# An antibody interface with 3-aminobutyryl-CoA ammonia lyase

The target is 3-aminobutyryl-CoA ammonia lyase, a bacterial enzyme. Its site combines strands and loops, with hydrophobic side chains interspersed among charged ones.

Target sequence: MKSLIRVRIGKNDANYGKNVVDSSKILKLFKDAATEILIKHDGDEGLFRSYDNIEFLAPVYAGDYIEVSGELISFGTTSRKMNFEARKVIQSASDISDSAGEVLLRPIVVCKATGTCVVPKDKQRK

Starting antibody Fv: VH: EVQLVQSGAEVKKPGESLKISCKGSGYTLTTNFIGWVRQMPGKGLEWMGIISIYDSAIRYSPSFQGQVTISADKSITTAYLQWSSLKASDTAMYYCARRNVQAGLHYWGQGTLVTVSS VL: DIVMTQTPLSSPVTLGQPASISCRSSQSLLDKYGSTRLSWLQQRPGQPPRLLIYDVSYRFSGVPDRFSGSGAGTDFTLKISRVEAEDVGVYYCMQNLDGTTTFGGGTKVEIK

The prefixes H: and L: mark the binder's heavy and light chains, and target residues have no prefix. Numbering is sequential along each chain. All structures and effects on binding are computed, and none has been tested experimentally.

Initially, the heavy chain meets the target between A93 and R106, while the light chain reaches Y61, K88, Q91, D95 and R106. Each design is made from, and compared with, the best so far, called the template.

## The light chain contacts and CDR-H3

Should the binder carry L:K32V, its predicted affinity holds roughly steady. The CDR-L1 lysine rests against Y61 and makes a backbone hydrogen bond to it. Valine loses the packing but keeps the bond, suggesting that the lysine side chain contributes little. The template is unchanged.

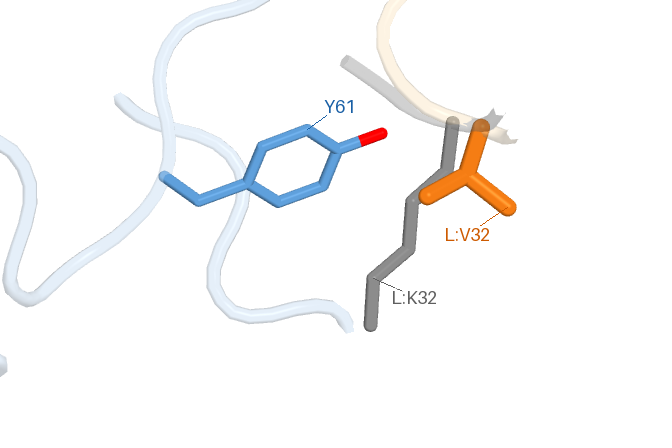
L:K32V beside Y61, with the old side chain in gray, the new one in orange and the target in blue. In every panel, a dashed line is a polar contact in that particular model; the text counts only contacts that most of the models share.

Engineered into the template, H:Q102P and L:G99N greatly loosen predicted binding. In CDR-H3, H:Q102 lies against L104 and R106 and hydrogen bonds to the backbone of L105 and R106, while L:G99 in CDR-L3 makes a backbone hydrogen bond to D95. The variant cannot be placed reliably on the target. Proline lacks glutamine's amide, and asparagine may fit poorly in place of glycine, but their effects cannot be separated. Neither is retained.

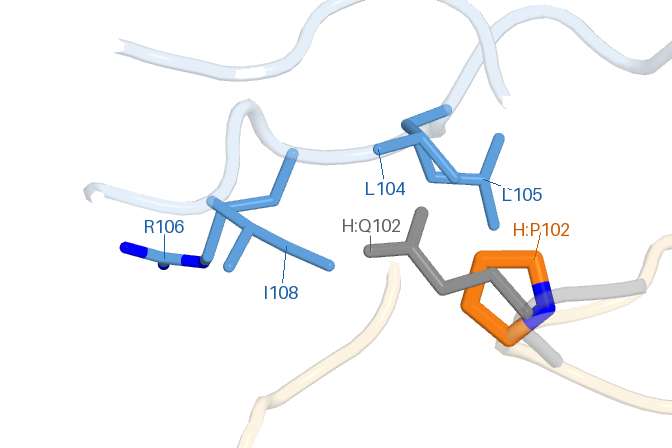
H:Q102P with target residues L104, L105, R106 and I108.

With L:Y54E, the binder is expected to bind less avidly. This framework tyrosine lies against R106. Although glutamate could in principle pair with arginine, the variant has no dependable pose to support such a pairing. Loss of the broad aromatic surface is a plausible cost, and tyrosine stays.

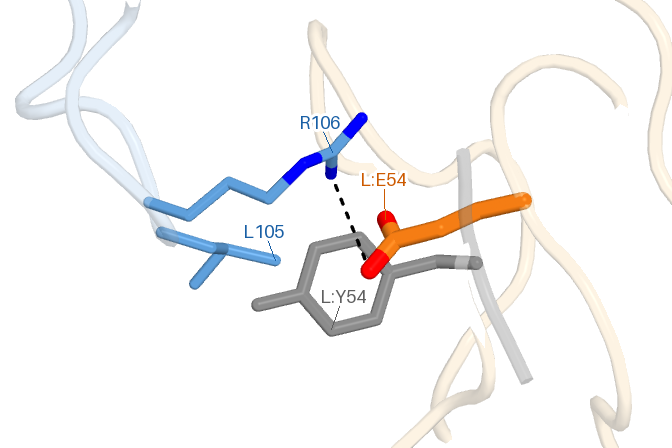
L:Y54E with target residues L105 and R106.

Given L:Y33D and L:G34R, the binder is predicted to bind more readily. In CDR-L1, tyrosine's packing against Y61, K88 and Q91 gives way to glancing aspartate contacts, including one with the oppositely charged K88. Where glycine only grazes P59, arginine lies along A58 and P59 and hydrogen bonds to the L57 backbone. Elsewhere, H:V101 trades A93 for Q91, and H:A57 leaves I96. Arginine's reach may compensate for the lost ring, although neither substitution is tested alone. Both enter the template.

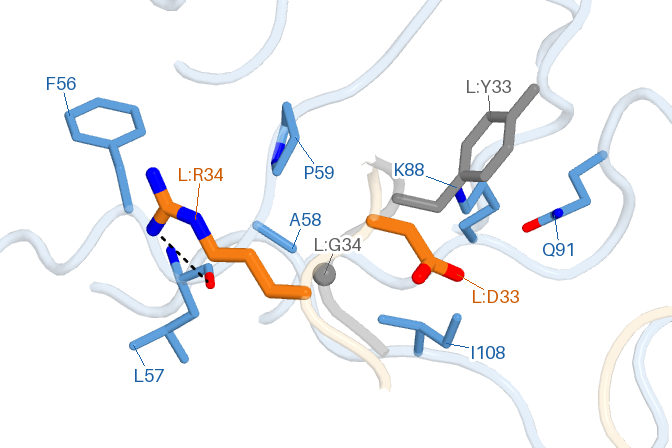
L:Y33D and L:G34R with target residues including L57, A58, P59, K88 and Q91.

## Around D95 and the E102–R106 segment

What H:I50H, H:R99E and L:R37Y together do to predicted binding is reduce it sharply. In the template, H:I50 of CDR-H2 and H:R99 of CDR-H3 both contact I96, and H:R99 forms a salt bridge with D95. L:R37 of CDR-L1 only brushes Q91. No trustworthy pose emerges for the variant. Placing an acid opposite D95 is a likely liability, though the other substitutions may contribute. All three are discarded.

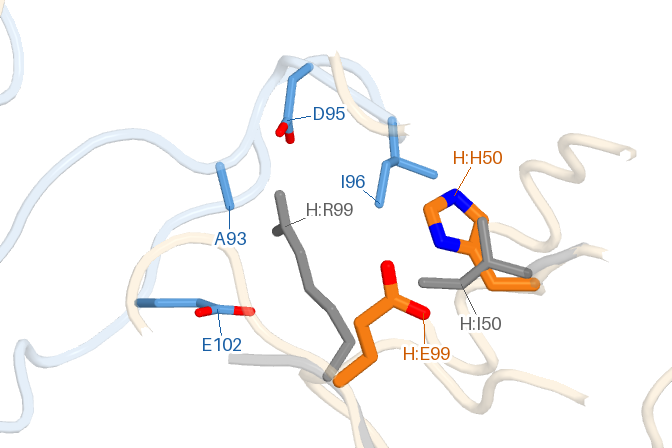
H:R99E and H:I50H, laid onto the earlier design's pose, with A93, D95, I96 and E102.

With H:Q102V, the modelled binder appears to bind less tightly. Glutamine's packing on L104 and its hydrogen bonds to the L105 and R106 backbone are replaced by marginal contacts with Q91 and L104. Other residues gain packing at A93 and I96, but H:F33 loses A93 and E102, and L:Y54 loses R106. This single substitution suggests that the position needs a side chain long and polar enough to engage the target backbone, consistent with the proline-containing design. Glutamine stays.

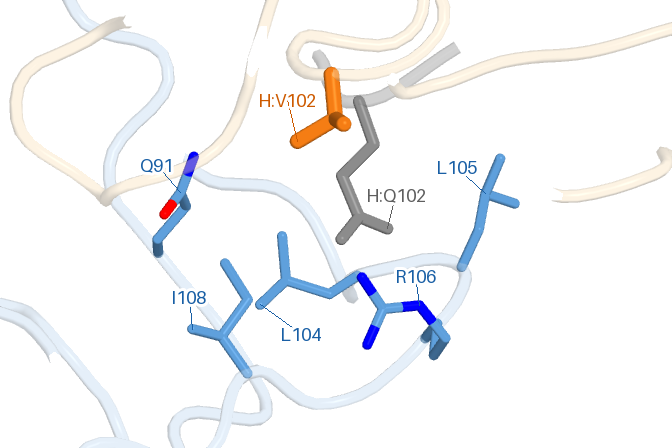
H:Q102V with target residues Q91, L104, L105, R106 and I108.

Should the binder carry H:N100L, its predicted affinity rises. This CDR-H3 asparagine contacts L105, whereas leucine contacts both L105 and E102. A nonpolar side chain probably suits the target leucine and the aliphatic part of the glutamate better. The surroundings also adjust: H:Q102 gains a backbone hydrogen bond to E102, H:A57 regains I96, H:V101 returns from Q91 to A93, and H:F33 releases A93 and E102. This design becomes the template.

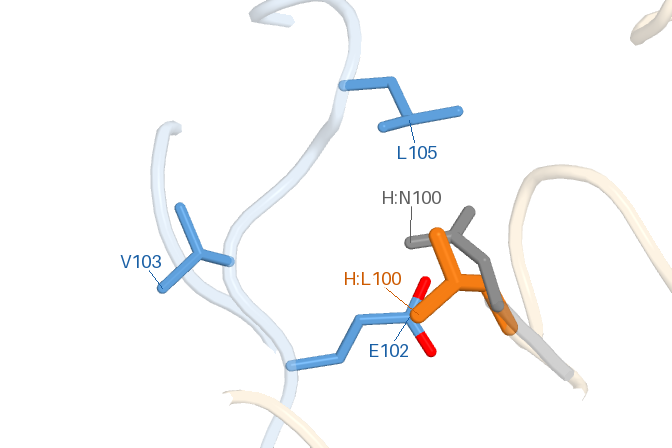
H:N100L with target residues E102, V103 and L105.

Introduced into the template, H:R99N and L:Y58F roughly preserve predicted binding. In CDR-L2, phenylalanine meets R106 as tyrosine does, so the hydroxyl seems dispensable. Asparagine, however, gives up the D95 salt bridge and finds no lasting partner. L:G99 also loses its bond to D95, and L:D98 brings a like charge near that residue. The contacts do not explain why these changes are tolerated, but the result argues against an essential salt bridge. Neither substitution is carried forward.

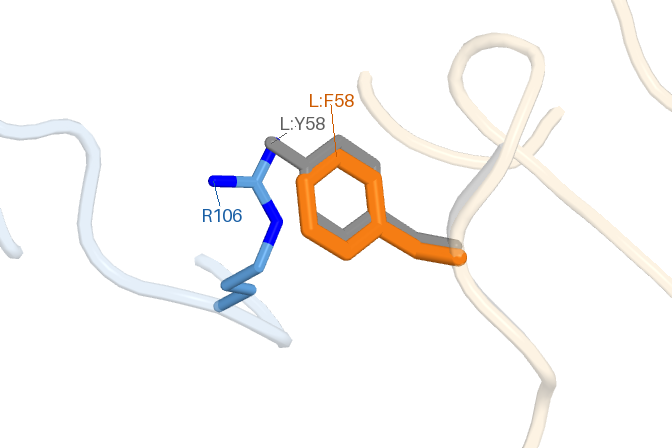
L:Y58F beside target residue R106.

## CDR-H1, CDR-H2 and the loop around S97

With H:F33Y, H:A57I and L:Y54V, the binder is expected to bind less avidly. The new CDR-H1 tyrosine keeps phenylalanine's contacts with I96 and S97, loses A100, and adds hydrogen bonds to the A93 and S97 backbone. Isoleucine in CDR-H2 touches I96 as alanine does. The light chain valine loses tyrosine's packing against L105 and R106, while H:R59 gains I96 and H:H106 gains L105. Removal of the L:Y54 ring may outweigh the gains, in keeping with L:Y54E, but the cause is not isolated. The template stands.

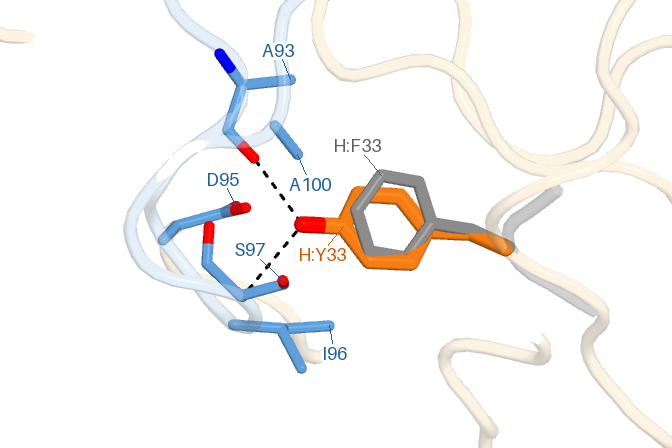
H:F33Y with target residues A93, D95, I96, S97 and A100.

Given H:T31S, H:S52N and H:Y54D, the binder is predicted to bind more readily. In CDR-H1, serine exchanges threonine's packing on E102 for a hydrogen bond to the G101 backbone. In CDR-H2, asparagine packs against and hydrogen bonds to S97, which the shorter serine scarcely reaches. Neither H:Y54 nor its replacement has a persistent target contact, and on the other chain L:Y54 loses R106. The new hydrogen bonds offer a reasonable explanation, but the credit belongs to the group. All three join the template.

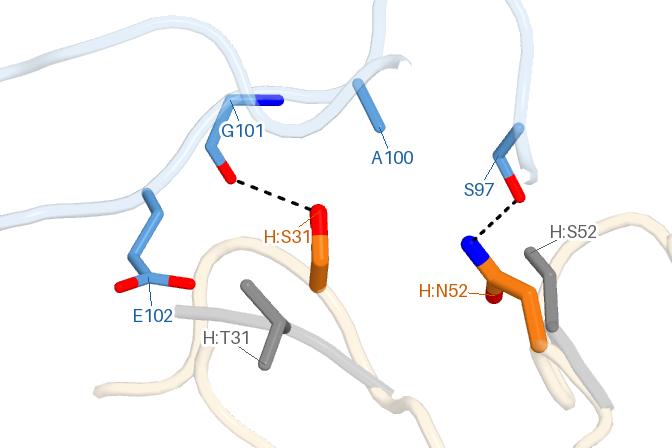
H:T31S and H:S52N with target residues S97, A100, G101 and E102.

What H:T30S, H:I53V and H:A57V do to predicted binding is essentially nothing. In CDR-H1, threonine's hydrogen bond to the G101 backbone gives way to one from serine to the V103 backbone, with packing on E102. H:V53, like the isoleucine before it, has no regular partner, and H:V57 keeps alanine's contact with I96 but not S97. These look like exchanges of similar value, and none is adopted.

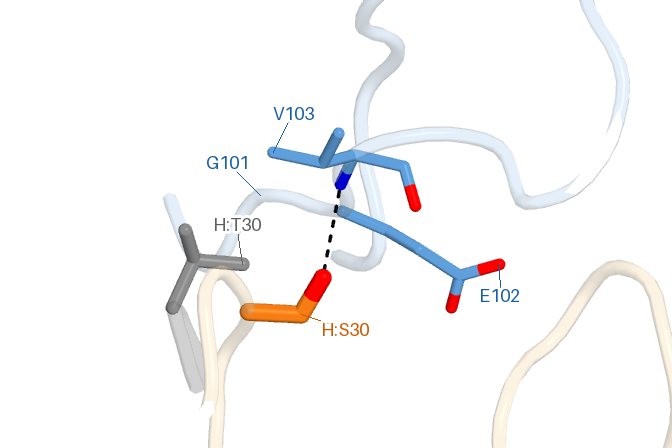
H:T30S with target residues G101, E102 and V103.

With H:I50R, H:D55N and H:R99K, the modelled binder appears to bind far less tightly. Arginine loses isoleucine's contact with I96, asparagine only skims S97 where the CDR-H2 aspartate forms a hydrogen bond, and lysine fails to keep the D95 salt bridge. H:F33's packing and H:N52's hydrogen bond at S97 also disappear, as does the bond from H:S31 to G101, although L:Y54 regains R106. Since the design containing H:R99N tolerates losing the salt bridge, disruption around I96 and S97 is the likelier explanation. The template is retained.

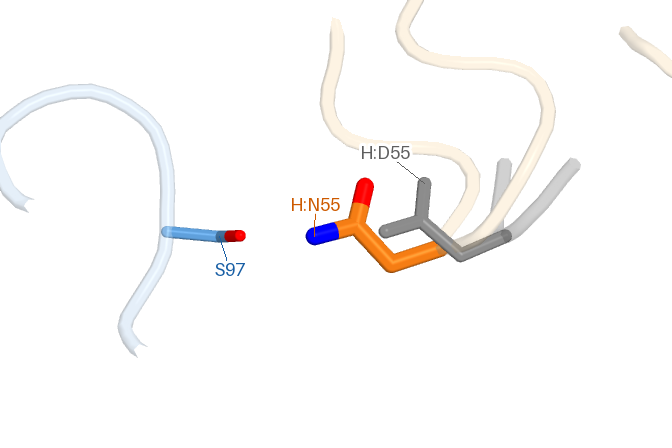
H:D55N beside target residue S97.

Should the binder carry H:A57V alone, its predicted affinity stays about level. Alanine touches I96 and S97, whereas valine touches only I96. The added hydrophobic bulk seems to offer no net benefit, and alanine remains.

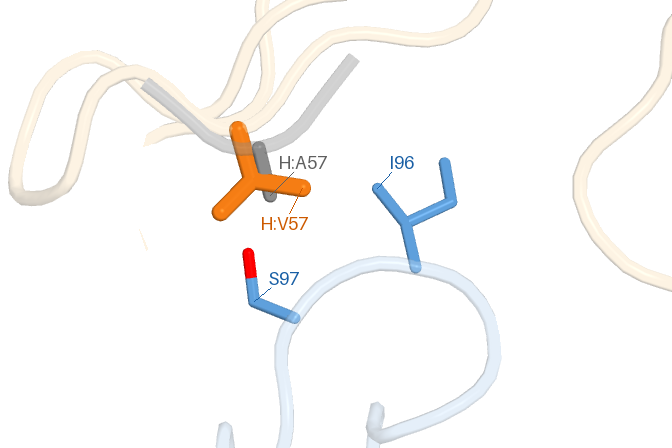
H:A57V with target residues I96 and S97.

Engineered into the template alone, H:I53V essentially preserves predicted binding. Neither side chain at this CDR-H2 position consistently meets the target, which probably explains why shortening it matters little. The substitution is not adopted.

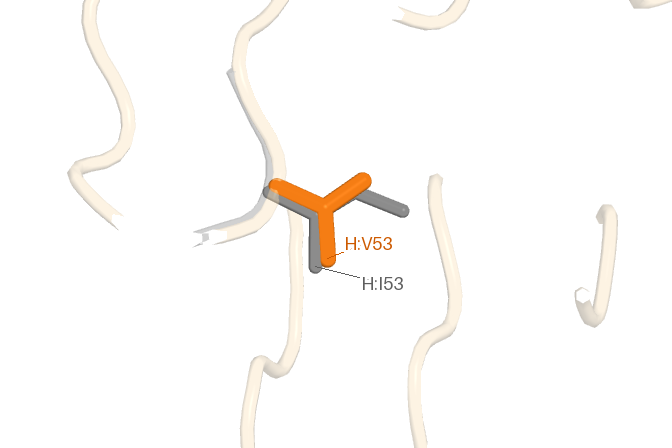
H:I53V, with no target residue near enough to be drawn.

## The interface as a whole

The best design carries L:Y33D, L:G34R, H:N100L, H:T31S, H:S52N and H:Y54D. It is predicted to bind far better than the starting Fv, with moderate confidence in its modelled interface.

Final sequence: VH: EVQLVQSGAEVKKPGESLKISCKGSGYTLTSNFIGWVRQMPGKGLEWMGIINIDDSAIRYSPSFQGQVTISADKSITTAYLQWSSLKASDTAMYYCARRLVQAGLHYWGQGTLVTVSS VL: DIVMTQTPLSSPVTLGQPASISCRSSQSLLDKDRSTRLSWLQQRPGQPPRLLIYDVSYRFSGVPDRFSGSGAGTDFTLKISRVEAEDVGVYYCMQNLDGTTTFGGGTKVEIK

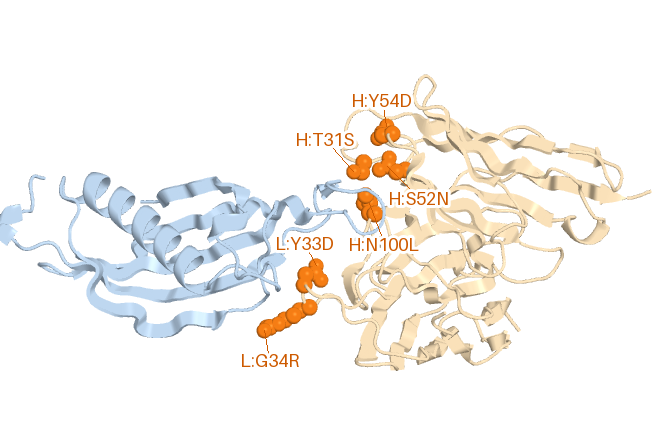
The final complex, with the target in pale blue, the binder in pale orange and side chains that differ from the start as orange spheres.

The predictions favor a binder that combines hydrogen bonds to the target backbone with nonpolar cover for I96 and L105. The clearest evidence lies in CDR-H3, where single substitutions support hydrophobic H:L100 against E102 and L105, and the amide of H:Q102 at the L105 and R106 backbone. Nearby, they favor an aromatic residue at L:Y54, while R106 is met by acidic L:D55 and the ring of L:Y58.

Grouped substitutions support the remaining preferences less directly. These are hydrophobic H:I50 against I96, polar H:N52 and H:D55 at S97, and small, polar H:S31 at G101. In CDR-L1, the favored pair is L:D33, which forms a salt bridge with K88 in the final model, and L:R34, which reaches the L57 backbone.

The predictions disfavor replacing H:Q102 with a short nonpolar residue, removing the L:Y54 ring, or putting a polar or charged residue at H:I50 while also altering H:R99. They are largely indifferent to valine in place of L:K32, H:I53 or H:A57.